# Mutating a nanobody against a bacterial cyclophilin TM1367-like protein

The starting design was a nanobody (VHH) that had no reliably predicted position on its target, a bacterial cyclophilin TM1367-like domain-containing protein. All structures and binding effects described here were computed rather than measured.

Target sequence: MTKKQIMLDFGGLVLEAELFDTAIAKRFEAHLPYTVSLTQWGEELYGSVGIDLGEENPVPDIPAGGIAYSRRGNYVCIFFGQTPAWPVEHIGRIAGDQWERLVENPGLDAVTIR

Starting design: AVQLQASGGGFVQPGGSLRLSCAASGFDFSRNIMGWFRQAPGKEREFVSYISGSGRITYYADSVKGRFTISRDNSKNTVYLQMNSLRAEDTATYYCAKIPGPDSINNDGGLIYWGQGTQVTVSS

Co-folded model of the target and the binder:
């Protein structure tokens, strides 16, 4: 039941987030910190974490501000308006409405997750 | 069911302009990337442009950058392609698409939902 507090550090922009208490989220937490090169795809940022964390309960929709893991590509995915292209593991969320800062800051190309 | 209806094609001289429209239904339009693809005779279908659900983020293939402008009106569930400075090389059937992810553009592996195409012919 204990959620893990984390930070998404994009350099000049740092967002507060939390990881859920799911199996994939716990496996994701176990390899913190990450430094991830990001690609923007519409209103989504994603990049490979380089680790196969498996698959437990992929879902077809992630709310804005959601953090997900995709076994396809071993991606961490950060959604701020985009619907996932395929079902993904919902592993966490950005606190409150801080995700709106991502719409305002195009060109983010890396994140440190800690 | 996803339905996409593209329109606005026609004959135009080089240097001319056309505006394509695509009416969409059957999905949450404002949360989905919409785009345009085209297919010339004897060629594979190719990516032209996409626009994010909110309309804030756009992307263009190099061959059309600076000449084409994608837009959307979420209150009308419609996406548009303004085509300016048209060239003979732009002659193709243009398809409106709901684009699920980046793999759909580069390797044709995603679940792209296609409409019926509209013919654009650029000829003197």
């Amino acid at each position: 039941m204990t959620k893990k507090q984390i930070m998404l550090d994009f350099g000049g922009l740092v967002l507060e987030a939390e990881l859920f208490d799911t199996a994939i989220a716990k496996r994701f937490e176990a390899h913190l910190p990450y430094t991830v090169s990001l690609t923007q795809w519409g209103e989504e940022l994603y990049g490979s974490v380089g680790i196969d964390l498996g698959e437990e309960n992929p879902v077809p929709d992630i709310p804005a501000g959601g953090i997900a893991y995709s076994r396809r590509g071993n991606y961490v995915c950060i959604f701020f308006g985009q619907t996932p292209a395929w079902p993904v593991e919902h592993i966490g969320r950005i606190a409150g409405d801080q995700w709106e800062r991502l719409v305002e800051n195009p060109g983010l190309d890396a994140v440190t997750i800690r | 069911a996803v339905q996409l209806q593209a329109s606005g094609g026609g004959f135009v001289q080089p240097g001319g302009s056309l505006r394509l429209s695509c009416a969409a239904s059957g999905f949450d339009f404002s949360r989905n990337i919409m785009g345009w693809f085209r297919q010339a005779p004897g060629k594979e279908r190719e990516f032209v442009s996409y626009i994010s659900g909110s309309g804030r983020i756009t992307y263009y293939a190099d061959s059309v950058k600076g000449r084409f402008t994608i837009s959307r009106d979420n209150s009308k569930n419609t996406v548009y392609l303004q085509m300016n400075s048209l060239r003979a090389e732009d002659t193709a059937t243009y398809y409106c698409a709901k684009i699920p992810g980046p793999d759909s553009i580069n390797n044709d592996g995603g679940l792209i939902y296609w409409g019926q195409g509209t013919q654009v012919t650029v000829s003197s």

Numbering runs sequentially along each chain, without an antibody scheme. Mutations are always in the binder, and target residues are labelled as such. Each variant was built on the best design so far, the current lead, and compared with it.

## 1. I33L

Per the model, I33L in CDR1 probably left recognition of the target unchanged. Neither isomer gave a dependable pose, so there were no contacts to compare. The starting design remained the current lead.

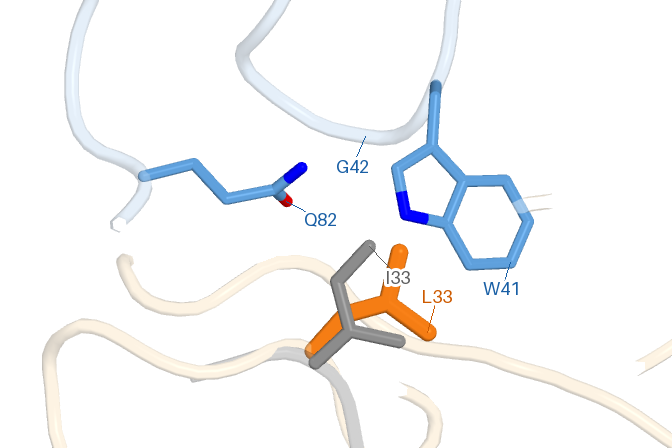
I33L near target W41, G42 and Q82, with the old side chain gray, the new one orange and target residues blue. Dashes in these pictures mark polar contacts in a single prediction; the text goes by what most predictions agree on, which may be fewer bonds.

## 2. I57N

The CDR2 mutation I57N was classed as neutral for predicted affinity. Exchanging a hydrocarbon side chain for a polar amide left the binder's placement unresolved, and the mutation was not kept.

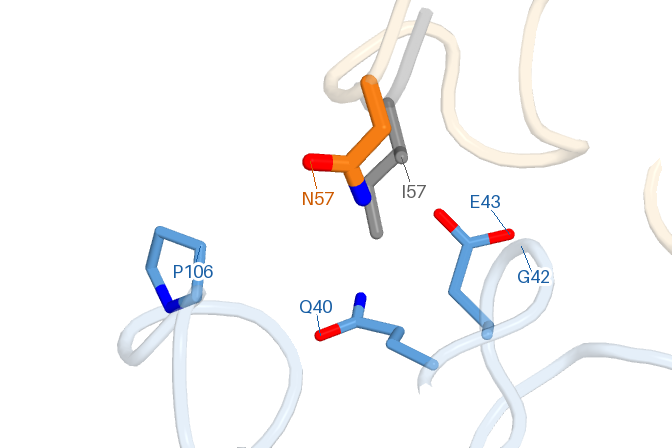
I57N with target Q40, G42, E43 and P106.

## 3. N32D, Y50F, G101Y

N32D (CDR1), Y50F (CDR2) and G101Y (CDR3) together gave a looser predicted binder than the current lead. They added a negative charge, removed a hydroxyl and put a ring where there had been no side chain. With neither design reliably placed, contacts could not explain the loss. The set was dropped.

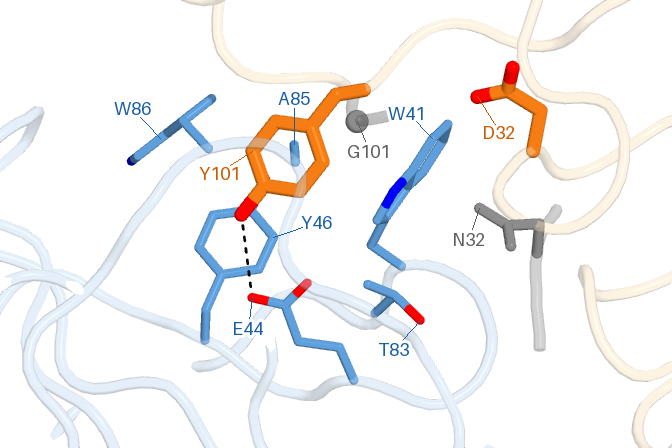
G101Y and N32D with target W41, Y46, T83 and W86.

## 4. I33V

Bearing I33V in CDR1, the binder was predicted to bind more strongly. A credible pose emerged, with V33 resting against W41 on a target strand. Valine is one carbon smaller than isoleucine or leucine, neither of which had given such a pose, suggesting that space beside the tryptophan was limited. This variant became the current lead.

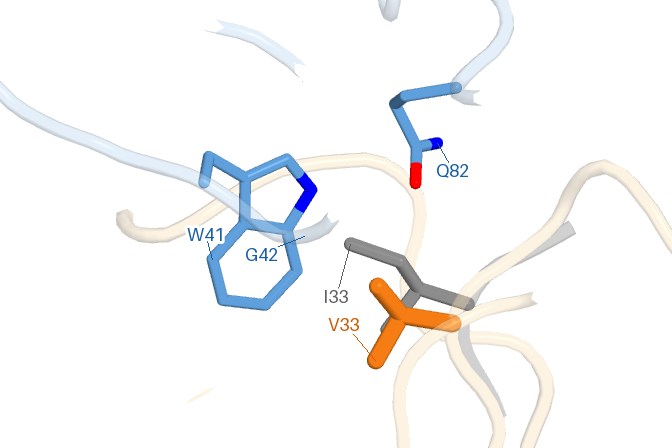
I33V with target W41, G42 and Q82.

## 5. D28T, V33T, G101Y

According to the model, D28T and V33T in CDR1 with G101Y in CDR3 probably impaired recognition severely. In the current lead, D28 had no stable target contact, V33 lay against target W41, and G101 grazed target W41 and A85. The variant had no dependable pose and was discarded. Threonine may have put a hydroxyl into a nonpolar contact, or tyrosine may have crowded the interface, but neither effect was isolated.

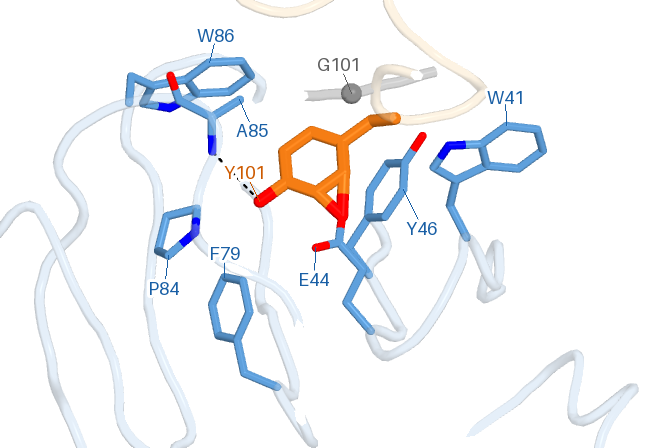
G101Y with target W41, Y46, A85 and W86.

## 6. Y50M, G55Y, P100Q

The combination of Y50M and G55Y in CDR2 with P100Q in CDR3 was predicted to be affinity-neutral. M50 leaned on target W41 as tyrosine had, while Y55 lost glycine's faint contact with target E43. Q100 preserved proline's backbone hydrogen bond to target W41 and its packing against target A85, and added a hydrogen bond to that alanine's backbone.

Elsewhere, the binder gained contacts with target Q82, E43 and P106. These additions brought no net predicted benefit, and the current lead stood.

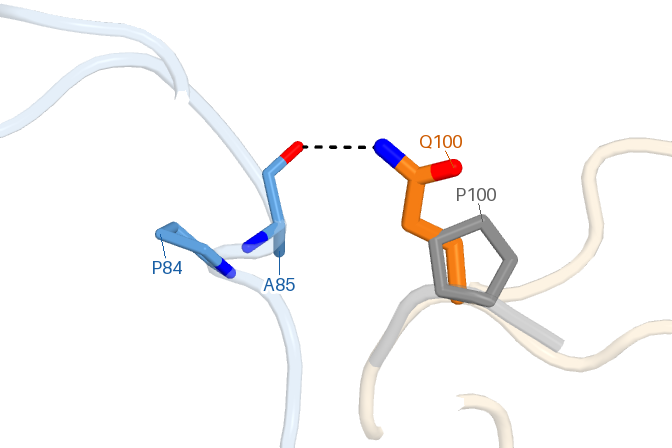
P100Q with target P84 and A85.

## 7. S54Y, I99F, P100M

S54Y in CDR2 with I99F and P100M in CDR3 made the binder far looser in the prediction. S54 had hydrogen-bonded to target E43 through both backbone and side chain. I99 had packed against target W41, and P100 had engaged target W41 and A85. The three larger residues left no reliable pose, perhaps because these close contacts could not take extra bulk. None was retained.

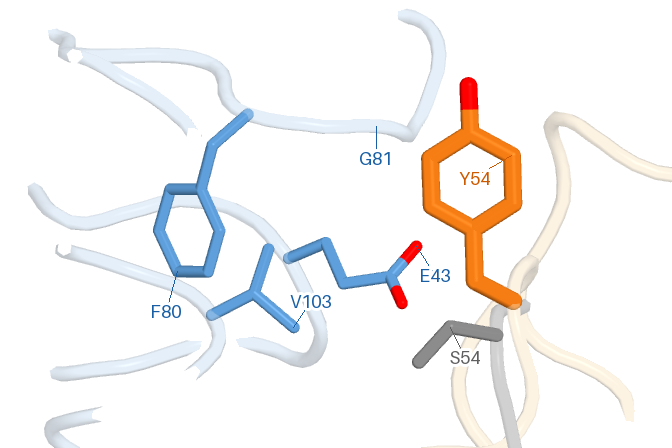
S54Y with target E43, F80, G81 and V103.

## 8. V33W, S52T, S54H

With V33W in CDR1 and S52T and S54H in CDR2, the binder was expected to bind much less strongly. Previously, V33 had touched target W41, S52 had sat against target G42, and both serines had hydrogen-bonded to target E43. Small hydroxyl side chains suit a carboxylate at close range, so enlarging them may have spoiled the geometry. Tryptophan may also have overfilled position 33. The variant could not be placed with confidence and was dropped.

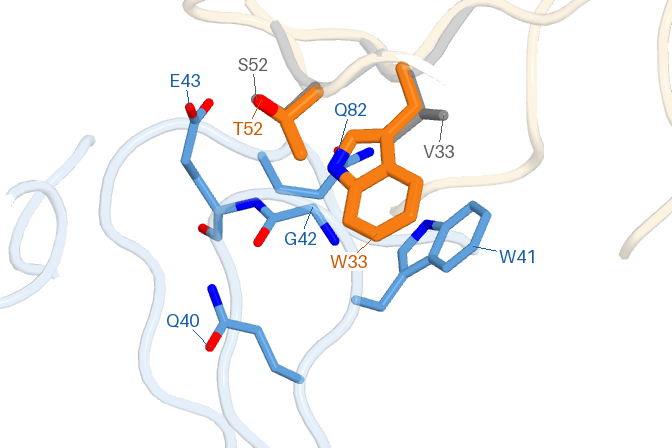
V33W and S52T laid onto the earlier design's pose, with target W41, G42 and E43.

## 9. R56Y

Per the model, R56Y in CDR2 probably enhanced recognition of the target. Arginine had rested on target V103, in a helix, whereas tyrosine lay against target E104 and P106 in the adjoining loop. Binder S54 also gained packing against target E43. A flat, rigid ring plausibly covered this surface better than a flexible, charged chain. The variant became the current lead, carrying I33V and R56Y.

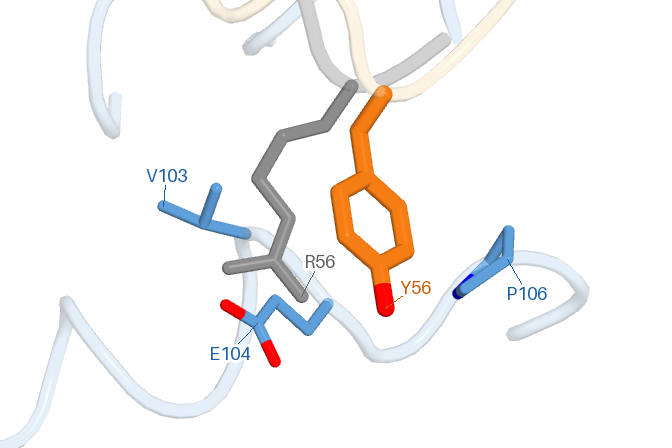
R56Y with target V103, E104 and P106.

## 10. S52G, P100G, P102Y

S52G in CDR2 with P100G and P102Y in CDR3 was classed as sharply reducing predicted affinity. S52G removed a hydroxyl that had bonded to target E43. P100 had contacted target W41 and A85, and P102 had packed against the same tryptophan. Proline restrains the backbone, so losing two may have loosened CDR3, although the individual effects were not separated. No trustworthy pose remained, and the current lead was unchanged.

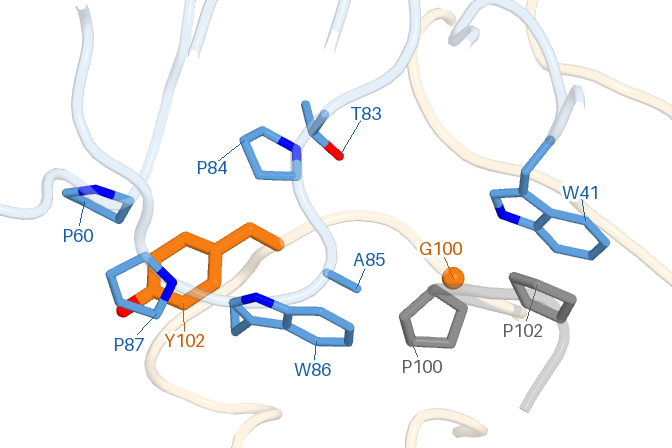
P102Y and P100G laid onto the earlier design's pose, with target W41, P84, A85 and W86.

## 11. V33I, I99V, I105R

V33I in CDR1 with I99V and I105R in CDR3 yielded a much looser modelled binder. V33 and I99 had both pressed against target W41, while I105 had no persistent contact. The variant's placement became uncertain, and it was set aside. Restoring I33 reversed an earlier gain and was a likely contributor, but shortening residue 99 or adding a charge at 105 could also have mattered.

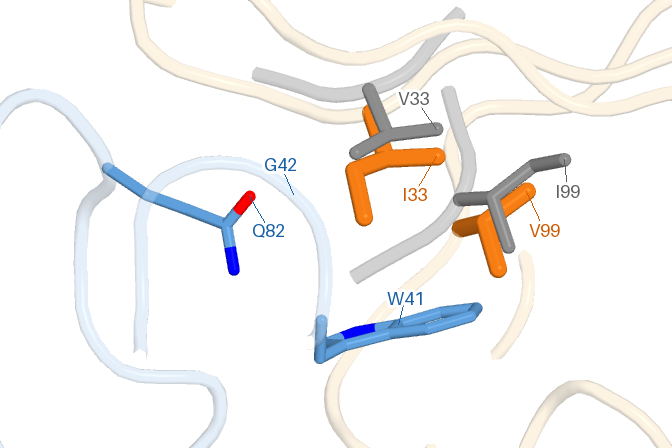
V33I and I99V with target W41, G42 and Q82.

## 12. I112V

Carrying I112V in CDR3, the binder had essentially unchanged predicted binding strength. Neither side chain made lasting contact with the target, which probably explained the tolerance. The current lead stayed as it was.

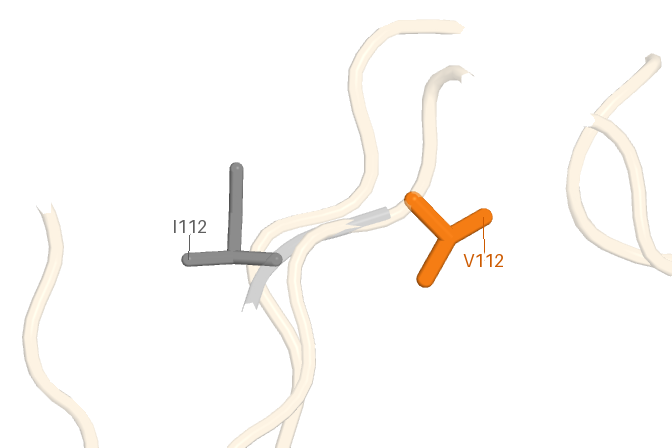
I112V with the old binder laid onto the new pose and no target residue near enough to draw.

## 13. G101H

In the model, G101H in CDR3 probably weakened recognition greatly. Glycine had only brushed target W41 and A85, whereas histidine packed against both and reached target Y46 and W86. Binder R31 and Y56 gained contacts too.

However, binder R31 and N32 lost hydrogen bonds to target T83, and the P100 backbone lost its bond to target W41. The ring seemed to make room for itself at the expense of neighbouring hydrogen bonds. It was not kept.

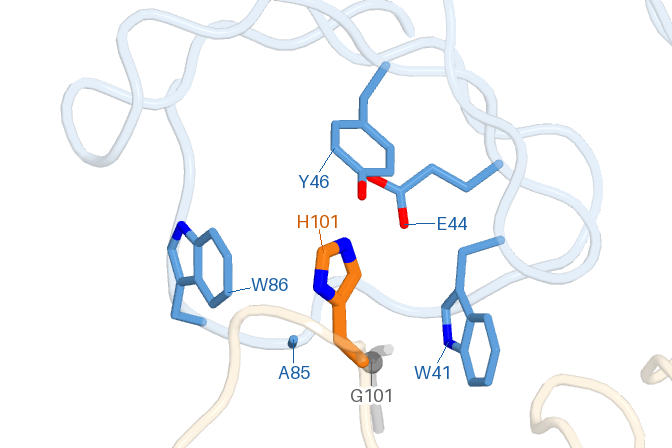
G101H with target W41, Y46, A85 and W86.

## 14. Y50F, G101S, I112V

Y50F in CDR2 with G101S and I112V in CDR3 was predicted to be affinity-enhancing. F50 kept an aromatic ring against target W41, S101 skimmed target W41 and A85 as glycine had, and V112 still had no stable contact. The backbone of binder I99 gained a hydrogen bond to target W41.

I112V had been neutral alone, so the benefit plausibly came from a less polar ring at 50, a less flexible backbone at 101, or both. All three mutations passed into the current lead.

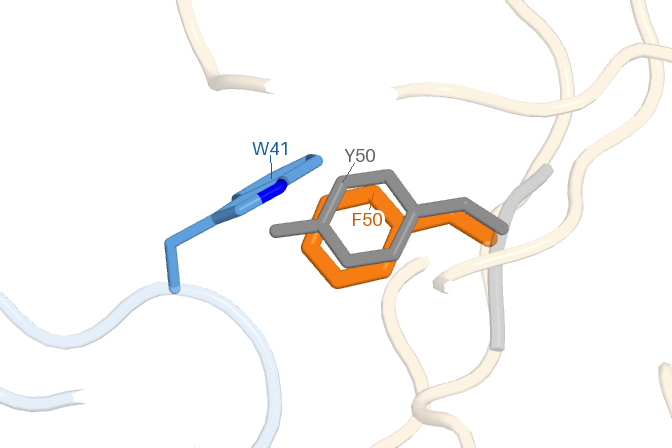
Y50F with target W41.

## 15. I57Q

I57Q in CDR2 left the modelled binder neither tighter nor looser. Isoleucine's packing against target Q40 gave way to hydrogen bonds from glutamine to the backbone of target Q40 and G42. Binder D103 gained a salt bridge to target R72, and Y56 traded its contact with target P106 for packing against target V103 and a hydrogen bond to target E104. Meanwhile, R31 and N32 lost contacts with target T83. Gains and losses apparently cancelled, and I57 was retained.

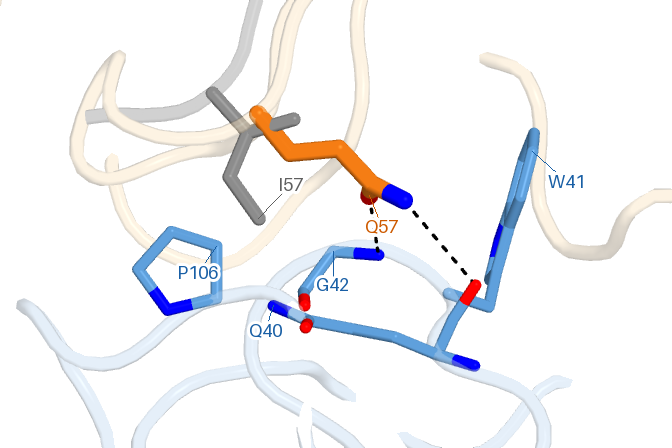
I57Q with target Q40, W41, G42 and P106.

## 16. S101Q

Bearing S101Q in CDR3, the binder was predicted to bind far less strongly. Where serine had made only glancing contact, glutamine packed against target W41, Y46 and W86 and hydrogen-bonded to target E44. Binder D103 also engaged target Y46.

Yet the R31 backbone switched its hydrogen bond from target T83 to target Q82, and I105 lost its packing against target W41. As with histidine, a larger residue at 101 appeared to disturb the surrounding interface. The mutation was dropped.

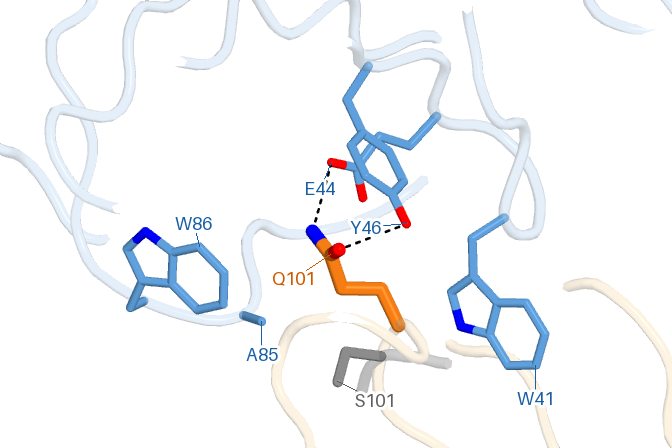
S101Q with target W41, E44, Y46 and W86.

## The final design and what the target wants

The best design was variant 14, carrying I33V, Y50F, R56Y, G101S and I112V. Its predicted binding was far better than that of the starting design, although confidence in the modelled interface was only moderate.

Final design: AVQLQASGGGFVQPGGSLRLSCAASGFDFSRNVMGWFRQAPGKEREFVSFISGSGYITYYADSVKGRFTISRDNSKNTVYLQMNSLRAEDTATYYCAKIPSPDSINNDGGLVYWGQGTQVTVSS

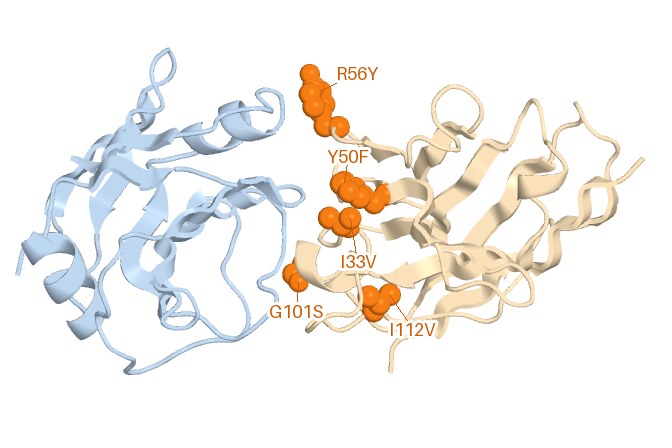
The whole final complex, with the target pale blue, the binder pale orange and side chains that differ from the start as orange spheres.

The predictions favored a nonpolar cluster around target W41, formed by binder V33, F50, I99, P102 and I105 and supported by backbone hydrogen bonds from I99 and P100. Compact valine suited position 33 better than isoleucine or leucine.

Polar contacts flanked this cluster. Binder S52 and S54, together with the G53 backbone, hydrogen-bonded to target E43. Binder R31 formed a salt bridge with target D61 and hydrogen bonds to target I62, G81 and T83, while N32 also bonded to target T83. At binder position 56, the predictions preferred tyrosine, lying against target E104 and P106, to arginine. Positions 57 and 112 tolerated the substitutions tried.

The clearest thing to avoid was bulk at binder position 101, where the predictions favored glycine or serine even though larger residues made more contacts. Replacing the serines at 52 and 54, both CDR3 prolines, or I99 was also disfavored, though only in combination with other mutations. Overall, the predictions favored a close nonpolar fit around target W41 that preserved the surrounding hydrogen bonds.